The target was the reverse transcriptase zinc-binding domain-containing protein from the mussel Mytilus coruscus, possibly only one domain of it. The binder was an 80-residue minibinder.

Target sequence: MNKLQWKHQYKIAINNYWSKTYKDQSANKSTLKHLCVDQVEIGKPHQIWQSIGSSVTEVKRSINHCRIATGTYLLQTNIAKFSNNKETATCPLCGLEEEDMTHMLTSCILLHGVRKTHLLRLKNIIIGYIGLRQWNEFFSDKQSITQLIVDPSYYSKTMKSLSNLAHITKATSEMCYEIHHKRLILKLELNIT

Starting binder sequence: DDDDDDDDDDDDDDKKKKAKKEMMEFYEEFNAFFDALEEELDVLDSSGGDSDGVKPIKEIAQSYTYFAIIKLTIFDQYFN

The two are predicted to dock like this:
Amino acid sequence: MNKLQWKHQYKIAINNYWSKTYKDQSANKSTLKHLCVDQVEIGKPHQIWQSIGSSVTEVKRSINHCRIATGTYLLQTNIAKFSNNKETATCPLCGLEEEDMTHMLTSCILLHGVRKTHLLRLKNIIIGYIGLRQWNEFFSDKQSITQLIVDPSYYSKTMKSLSNLAHITKATSEMCYEIHHKRLILKLELNIT
Amino acid sequence: DDDDDDDDDDDDDDKKKKAKKEMMEFYEEFNAFFDALEEELDVLDSSGGDSDGVKPIKEIAQSYTYFAIIKLTIFDQYFN
């Protein structure tokens, strides 16, 4: 069985038997804290996957977004935790704060340029759907912005339609991807392993 | 005797240590799996990348995301 055939058989097994386990778990989890488990439906893909077609670029963006949404995207706070603090939690790019998801997506000064462009686009899209007053009401702090970027389906009722939510989800996937790639480029330029 | 489990009376601490190690191993496995899918996508892209070749990879990645959510939910019960 080649690598792709094995992966396809693995998908079938996951869908048929692990659906029950997910339904039986309650979710107030530190790793999954930004993932909206209440919006997950059995037999229906997460909005990150529903919002895209089948181009290479779109699938790569959604793979990266899934690492971020599940908390498996390795940041220095994860590395510090797993090493019992032998490794630093401090952001290797800026050195000013711990590198958690909120820091990477909203605060790191070395990522400001790519972040600013995408946040402005995302803000304009959302204001177009819900107006400035509701934008200010829901997205006035870094944690709400982080939640929006990591898993927009948390705000599915606020966005008024699945079509609006799909557009926003695609924009956040693009943002995550560009931030990720800028972070990798900067780590290489700063000789960080 | 060299008993490495002198904390037998602290079963919760042992379960947390084991879950932490398994979670770290799962992070490595999960990311290696997605790295492999991205490599296959890069090969398809350099070969003209049509949607027929990409769809199975998308479906596998989608299913593995589900598996990761379930697995991480189980690990997190030891950190509540």
């Amino acid at each position: 069985m080649n690598k792709l055939q094995w992966k396809h058989q693995y998908k079938i097994a996951i869908n048929n038997y692990w659906s029950k386990t997910y339904k039986d778990q309650s979710a107030n989890k530190s790793t999954l804290k930004h993932l909206c488990v209440d919006q997950v439906e059995i037999g229906k893909p997460h909005q990150i996957w529903q919002s895209i077609g089948s181009s290479v670029t779109e699938v790569k963006r959604s793979i990266n977004h899934c690492r971020i949404a599940t908390g498996t995207y390795l940041l220095q706070t994860n590395i510090a935790k797993f090493s019992n603090n032998k490794e630093t939690a401090t952001c290797p790019l800026c050195g000013l704060e711990e590198e958690d998801m909120t820091h990477m997506l909203t605060s790191c000064i070395l990522l400001h340029g790519v972040r600013k462009t995408h946040l402005l686009r995302l803000k304009n899209i959302i204001i177009g759907y819900i107006g400035l007053r509701q934008w200010n009401e829901f997205f006035s702090d870094k944690q709400s912005i982080t939640q929006l970027i990591v898993d927009p389906s948390y705000y599915s009722k606020t966005m008024k339609s699945l079509s609006n939510l799909a557009h926003i989800t695609k924009a956040t996937s693009e943002m995550c991807y560009e931030i990720h790639h800028k972070r990798l480029i900067l780590k290489l330029e700063l000789n960080i392993t | 005797d060299d008993d490495d489990d002198d904390d037998d009376d602290d079963d919760d601490d042992d379960k947390k240590k084991k879950a932490k190690k398994e979670m770290m191993e799962f992070y490595e496995e999960f990311n290696a799996f997605f790295d492999a899918l991205e490599e296959e996508l890069d090969v398809l892209d350099s070969s003209g990348g049509d949607s027929d070749g990409v769809k199975p990879i998308k479906e596998i990645a989608q299913s593995y995301t589900y598996f990761a959510i379930i697995k991480l939910t189980i690990f997190d019960q030891y950190f509540n």

The site was a mostly helical surface with two characters. Greasy and aromatic residues (W18, L32, W49, V56, V59, I63, L74, F82) offered places to bury side chains, while K60, R67 and K81 gave it positive charge. Two binder helices covered it. Helix 1 ran from the target's F82 past R67 to V56, with D35, E38 and D42 forming salt bridges to R67 and K60. Helix 2 met W49, P45 and L35.

Every structure and every effect on binding described here came from computation, not from an experiment, and whether any of these designs really binds is unknown.

Trial 1: Y27I and L72M

In the starting design, Y27 on helix 1 lay against the target's G71, T72, L74 and F82 and hydrogen-bonded to the backbone of G71. L72 on helix 2 touched L32, T70 and T72. The mutant replaced both. What this pair did to binding, by prediction, was strengthen it, and the mutant became the incumbent. I27 gave up the hydrogen bond but kept T72, L74 and F82; M72 kept L32 and T72. Nearby, M24 gained L74 and A68 gained T70. A purely hydrophobic side chain probably suits the L74 and F82 patch, though the two substitutions were not separated.

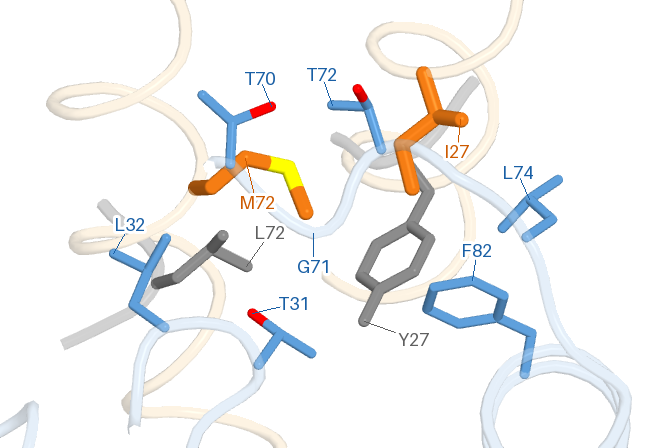
Close-up of Y27I and L72M near the target's L32, T72, L74 and F82, with old side chains gray, new ones orange and target residues blue. Only one of the repeated predictions is pictured each time, with dashes for its possible hydrogen bonds; the text counts only contacts that most of the models share.

Trial 2: F34L, Y66E and T73M

F34, on helix 1, rested on the target's I63 and R67. On helix 2, Y66 contacted V40 and I42 and hydrogen-bonded to the backbone of K44 and H46, while T73 met Y22. Within the binder, this triple change was predicted to leave affinity for the target about the same, so the incumbent stayed. L34 held I63 and R67. E66 only grazed G43, K44 and P45, and M73 reached Y22, L32 and V37. The contacts do not explain why losing so much at position 66 cost so little.

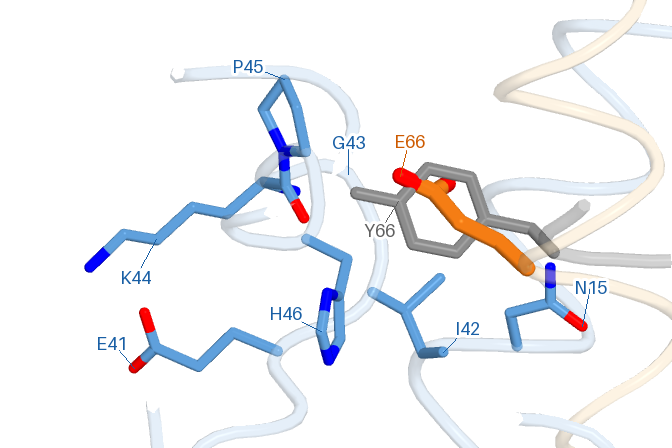
Close-up of the Y66E substitution beside the target's I42, K44, P45 and H46.

Trial 3: N31G, V54S and K55E

On helix 1, N31 hydrogen-bonded to the target's R67 and to the backbone of T72. At the start of helix 2, V54 lay against S54 and V59, and K55 just reached S54. Per the model, the triple mutant probably impaired recognition of the target, and it was set aside. G31 kept only a faint contact with R67, and S54 exchanged V59 for a hydrogen bond to the backbone of the target's S54. E55 gained a hydrogen bond to that same target residue, but E38 lost its salt bridge with R67. Removing N31's polar side chain may have hurt, though no single substitution was isolated.

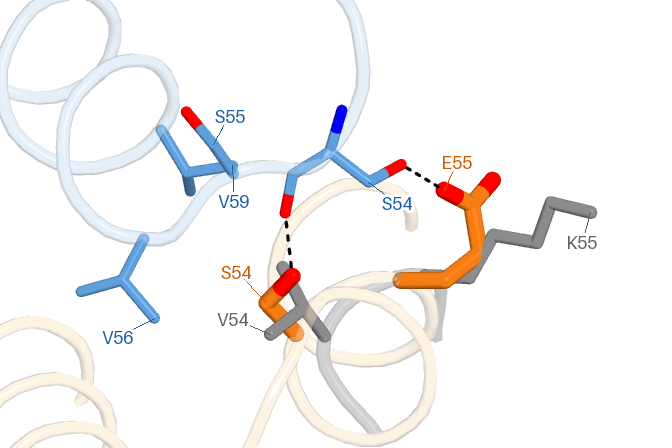
Close-up of V54S and K55E beside the target's S54, S55, V56 and V59.

Trial 4: F34Y, Y66F and N80Q

The incumbent's F34 touched the target's I63 and R67, Y66 had its V40 and I42 contacts and two backbone hydrogen bonds, and N80, in the C-terminal loop, met K29. With all three replaced, the overall complex was predicted to be about as tightly bound, and the incumbent held. Y34 kept both contacts, F66 shifted to K44 and P45 without hydrogen bonds, and Q80 made no lasting contact. The hydrogen bonds of Y66 therefore seem dispensable, which also fits the earlier glutamate mutant.

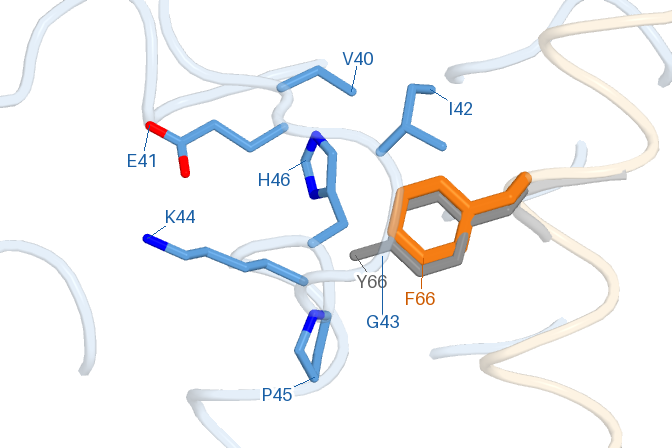
Close-up of the Y66F substitution beside the target's V40, I42, K44, P45 and H46.

Trial 5: I27H, A61L and Q62T

I27 sat against the target's T72, L74 and F82. On helix 2, A61 touched W49, and Q62 touched P45 and W49. After these substitutions, the binder was expected to show a large loss in affinity relative to the incumbent, which was kept. H27 held its three contacts and added a hydrogen bond to the backbone of G71. L61 left W49 for I63, while T62 kept P45 and hydrogen-bonded to W49. M24 lost L74, K58 lost W49, and the E38 to R67 salt bridge disappeared. A more polar side chain at 27 may suit this greasy patch poorly, but the contacts do not account for the size of the drop.

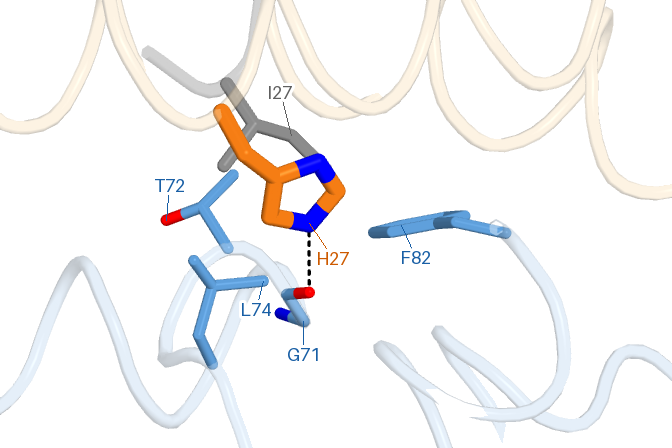
Close-up of the I27H substitution beside the target's G71, T72, L74 and F82.

Trial 6: F34K and A61F

This mutant changed F34, which lay against the target's I63 and R67, and A61, which lay against W49. Think of the pair as a predicted downgrade to binding; the incumbent was retained. K34 still touched I63 and R67, but placed like charge near R67. F61 kept W49 and added I63. D35 lost its salt bridge with R67, and N31 lost its hydrogen bond to the backbone of T72. Repulsion between K34 and R67 is a likely contributor, with A61F's share unknown.

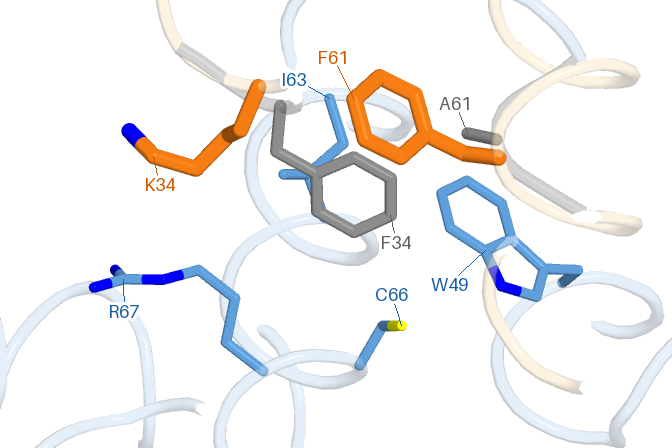
Close-up of F34K and A61F beside the target's W49, I63 and R67.

Trial 7: L41A and I69R

L41 on helix 1 covered the target's V56, V59 and K60, and I69 on helix 2 met L35. What the double substitution did to binding, as modelled, was weaken it, so it was not carried forward. A41 kept only a slight touch on V56, and R69 swapped L35 for H46. Alanine is probably too small to fill the space L41 occupied, though I69R may also have contributed.

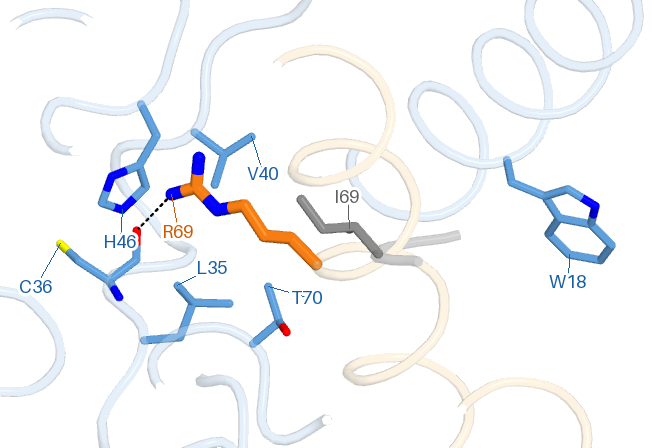
Close-up of the I69R substitution beside the target's L35, V40 and H46.

Trial 8: F34L and Y66E

These two substitutions returned without T73M. The old F34 touched the target's I63 and R67; the old Y66 touched V40 and I42 and hydrogen-bonded to the backbone of K44 and H46. Within the binder, the change was predicted not to alter affinity noticeably, and the incumbent remained. L34 kept its contacts, and E66 again only skimmed G43, K44 and P45. F30 gained C66, while D76 lost S30 and its hydrogen bond to the backbone of T31. The earlier tolerance evidently did not depend on M73, but the contacts do not say why.

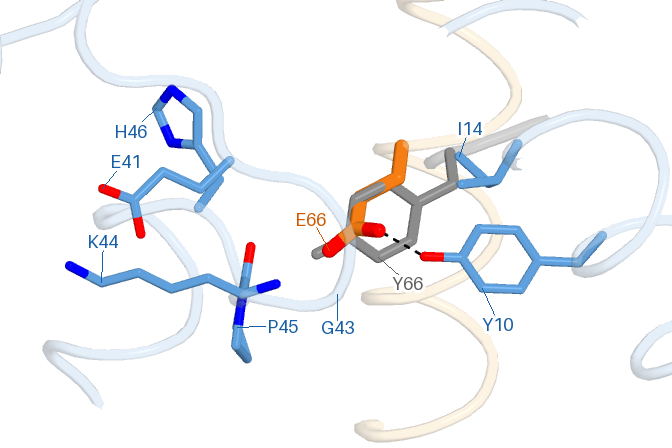
Close-up of the Y66E substitution beside the target's G43, K44, P45 and H46.

Trial 9: F34Y and N80M

F34 was again the residue against the target's I63 and R67, and N80 the loop residue against K29. Per the model, this mutant probably left recognition of the target intact, giving no reason to replace the incumbent. Y34 kept both contacts, M80 made only a light one with K29, and T73 lost Y22. Tyrosine's retained aromatic ring may explain why position 34 accepted it.

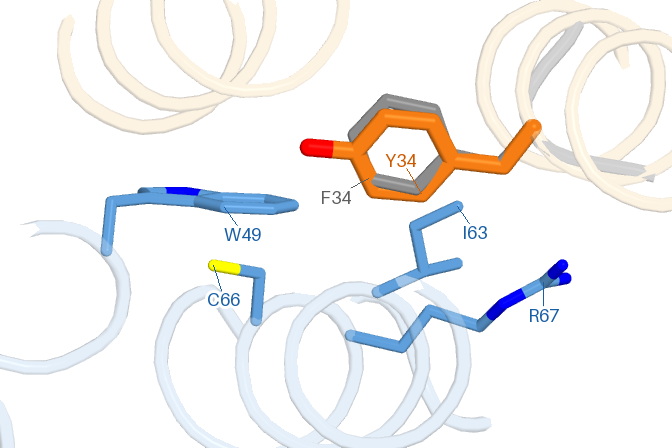
Close-up of the F34Y substitution beside the target's I63, C66 and R67, with the old binder laid onto the new pose.

Trial 10: M23R, M72H and F79H

M23 on helix 1 rested on the target's F82. On helix 2, M72 met L32 and T72, and F79 met K81 and F82. With all three replaced, the overall complex was predicted to be more loosely bound, and the incumbent stood. R23 kept F82 and hydrogen-bonded to T31, but brought like charge near K81. H72 touched T31 and L32 and hydrogen-bonded to the backbone of T70, while H79 lost its target contacts. Repulsion from K81 may have contributed, though the three effects cannot be separated.

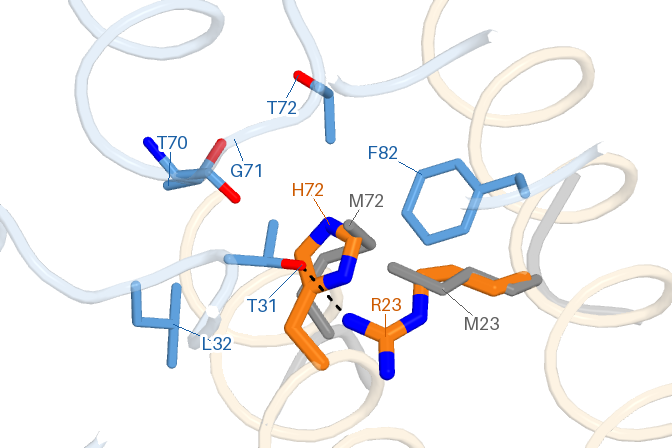
Close-up of M23R and M72H beside the target's T31, L32, T70 and F82.

Trial 11: F34V, D45P and V54R

F34 held the target's I63 and R67, D45 near the end of helix 1 touched V56, and V54 covered S54 and V59. After the triple substitution, the binder was expected to show a large loss in affinity against the incumbent, which was retained. V34 kept its contacts, but P45 had no lasting one. R54 lay along S54, S55 and V56 without V59, and E38 lost its salt bridge with R67. Losing V54's hydrophobic contact with V59 may have mattered, as it may have in the serine mutant, but it does not explain so large a fall.

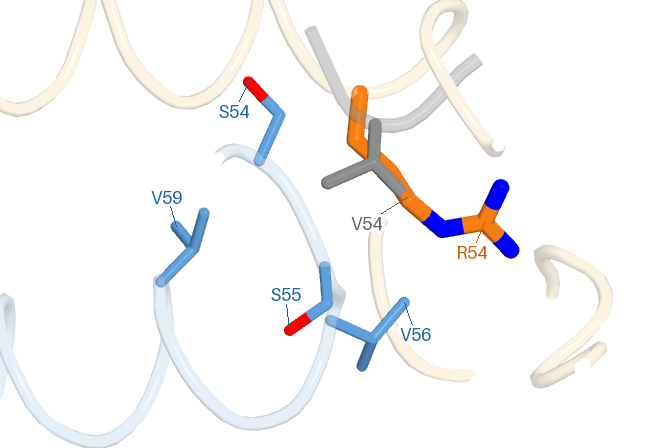
Close-up of the V54R substitution beside the target's S54, S55, V56 and V59.

Trial 12: M24W, D42Q and A61I

M24 on helix 1 touched the target's L74 and F82, D42 formed a salt bridge with K60, and A61 lay against W49. Think of the combined change as a predicted downgrade to binding; the incumbent was kept. W24 held L74 and F82, Q42 made a hydrogen bond to K60, and I61 moved from W49 to I63. K58 and T65 also lost contacts with W49. Giving up the charge pairing with K60 probably did not help, though the substitutions were never tested apart.

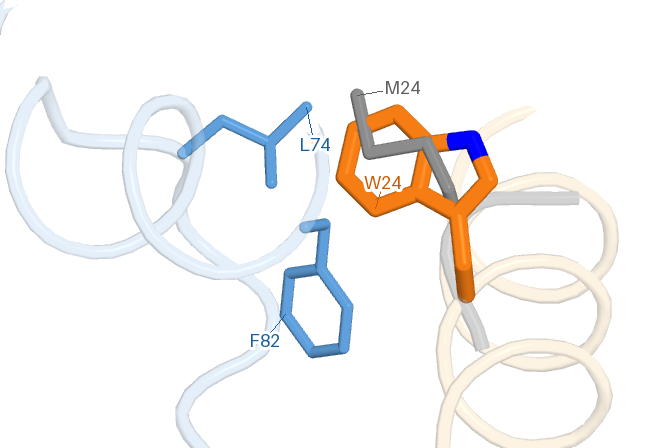
Close-up of the M24W substitution beside the target's L74 and F82.

Trial 13: F34L, I70G and K71M

F34 touched the target's I63 and R67. On helix 2, I70 met I14, and K71 had no steady partner. What this triple substitution did to binding, by prediction, was strengthen it, and the mutant became the new incumbent. L34 kept I63 and R67, G70 came only near V40, and M71 settled against V40. The binder's pose shifted: F26 and F30 gained W18, F30 also gained C66, and I69 lost L35. Uncharged M71 probably suits V40 better than lysine would, but the shift prevents credit going to any one substitution.

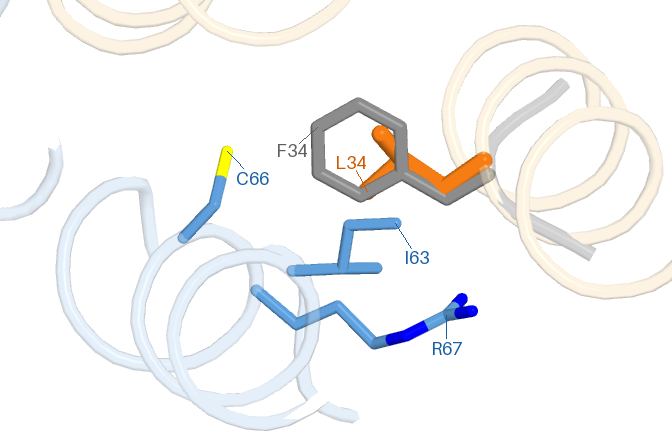
Close-up of the F34L substitution beside the target's I63, C66 and R67, with the old binder laid onto the new pose.

Trial 14: M24Y and E29M

In the new incumbent, M24 lay against the target's F82, and E29, also on helix 1, just met W18. Within the binder, the double change was predicted to leave affinity about where it was, and the incumbent was unchanged. Y24 kept F82, and M29 made a fuller contact with W18. The extra hydrophobic contact brought no predicted benefit, and the contacts do not show why.

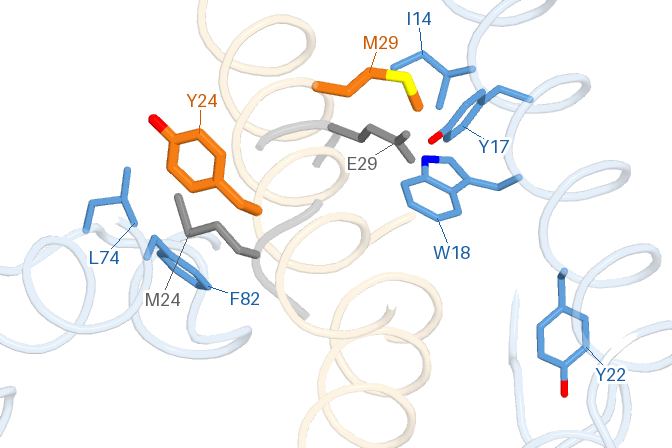
Close-up of M24Y and E29M beside the target's W18, Y22 and F82.

Trial 15: M24S, S51Q and T73M

M24 again touched the target's F82, S51 near the start of helix 2 grazed S54, and T73 had no steady contact. Per the model, the mutant probably left recognition of the target intact, and the incumbent stayed in place. S24 still met F82, Q51 still only grazed S54, and M73 found no lasting partner, although the pose shifted. The nearly unchanged local contacts fit the result.

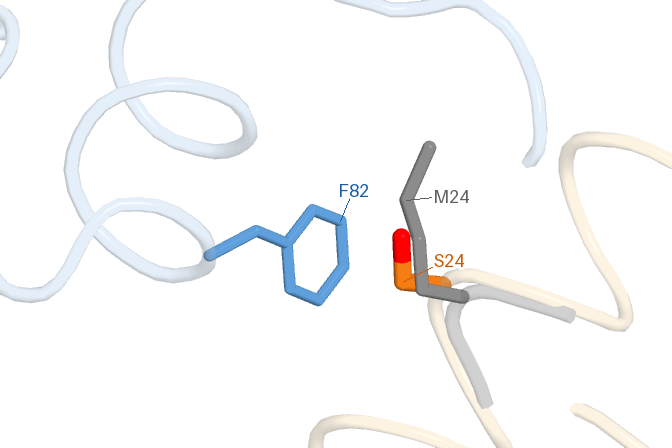
Close-up of the M24S substitution beside the target's F82, with the old binder laid onto the new pose.

The overall best

The best design was the Trial 13 mutant, carrying Y27I, F34L, I70G, K71M and L72M. It was predicted to bind far more tightly than the starting design.

Final binder sequence: DDDDDDDDDDDDDDKKKKAKKEMMEFIEEFNAFLDALEEELDVLDSSGGDSDGVKPIKEIAQSYTYFAIGMMTIFDQYFN

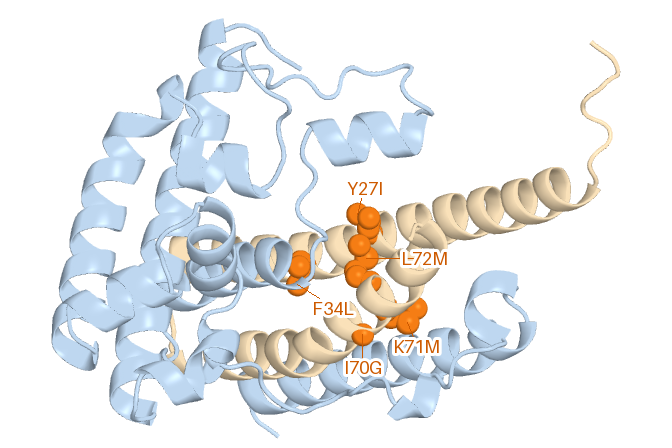
The whole final complex, with the target pale blue, the binder pale orange and the side chains that differ from the start shown as orange spheres.

What this target wants from a binder

The predictions favor a hydrophobic residue at binder position 27, against the target's T72, L74 and F82. L41 is worth keeping over V56, V59 and K60, and V54 over V59. Position 34 appears to accept leucine or tyrosine beside I63 and R67, while lysine there is best avoided because of its charge.

Acidic side chains suit the basic residues: D35 and E38 toward R67, and D42 toward K60. In the final model, E25 also pairs with K29 and E40 with K7. N31 seems worth keeping for its hydrogen bonds to R67 and the backbone of T72.

On helix 2, A61 is the cautious choice beside W49, since leucine, phenylalanine and isoleucine all appeared in weaker mutants, though never alone. M71 against V40 and M72 against T72 belong to the best design, but their separate contributions are unknown. Position 66 looks tolerant, as do 24 with tyrosine or serine, 73 with methionine, and loop position 80. New positive charge near R67 or K81 carries the clearest chemical risk, and a gained contact alone is weak evidence of tighter predicted binding.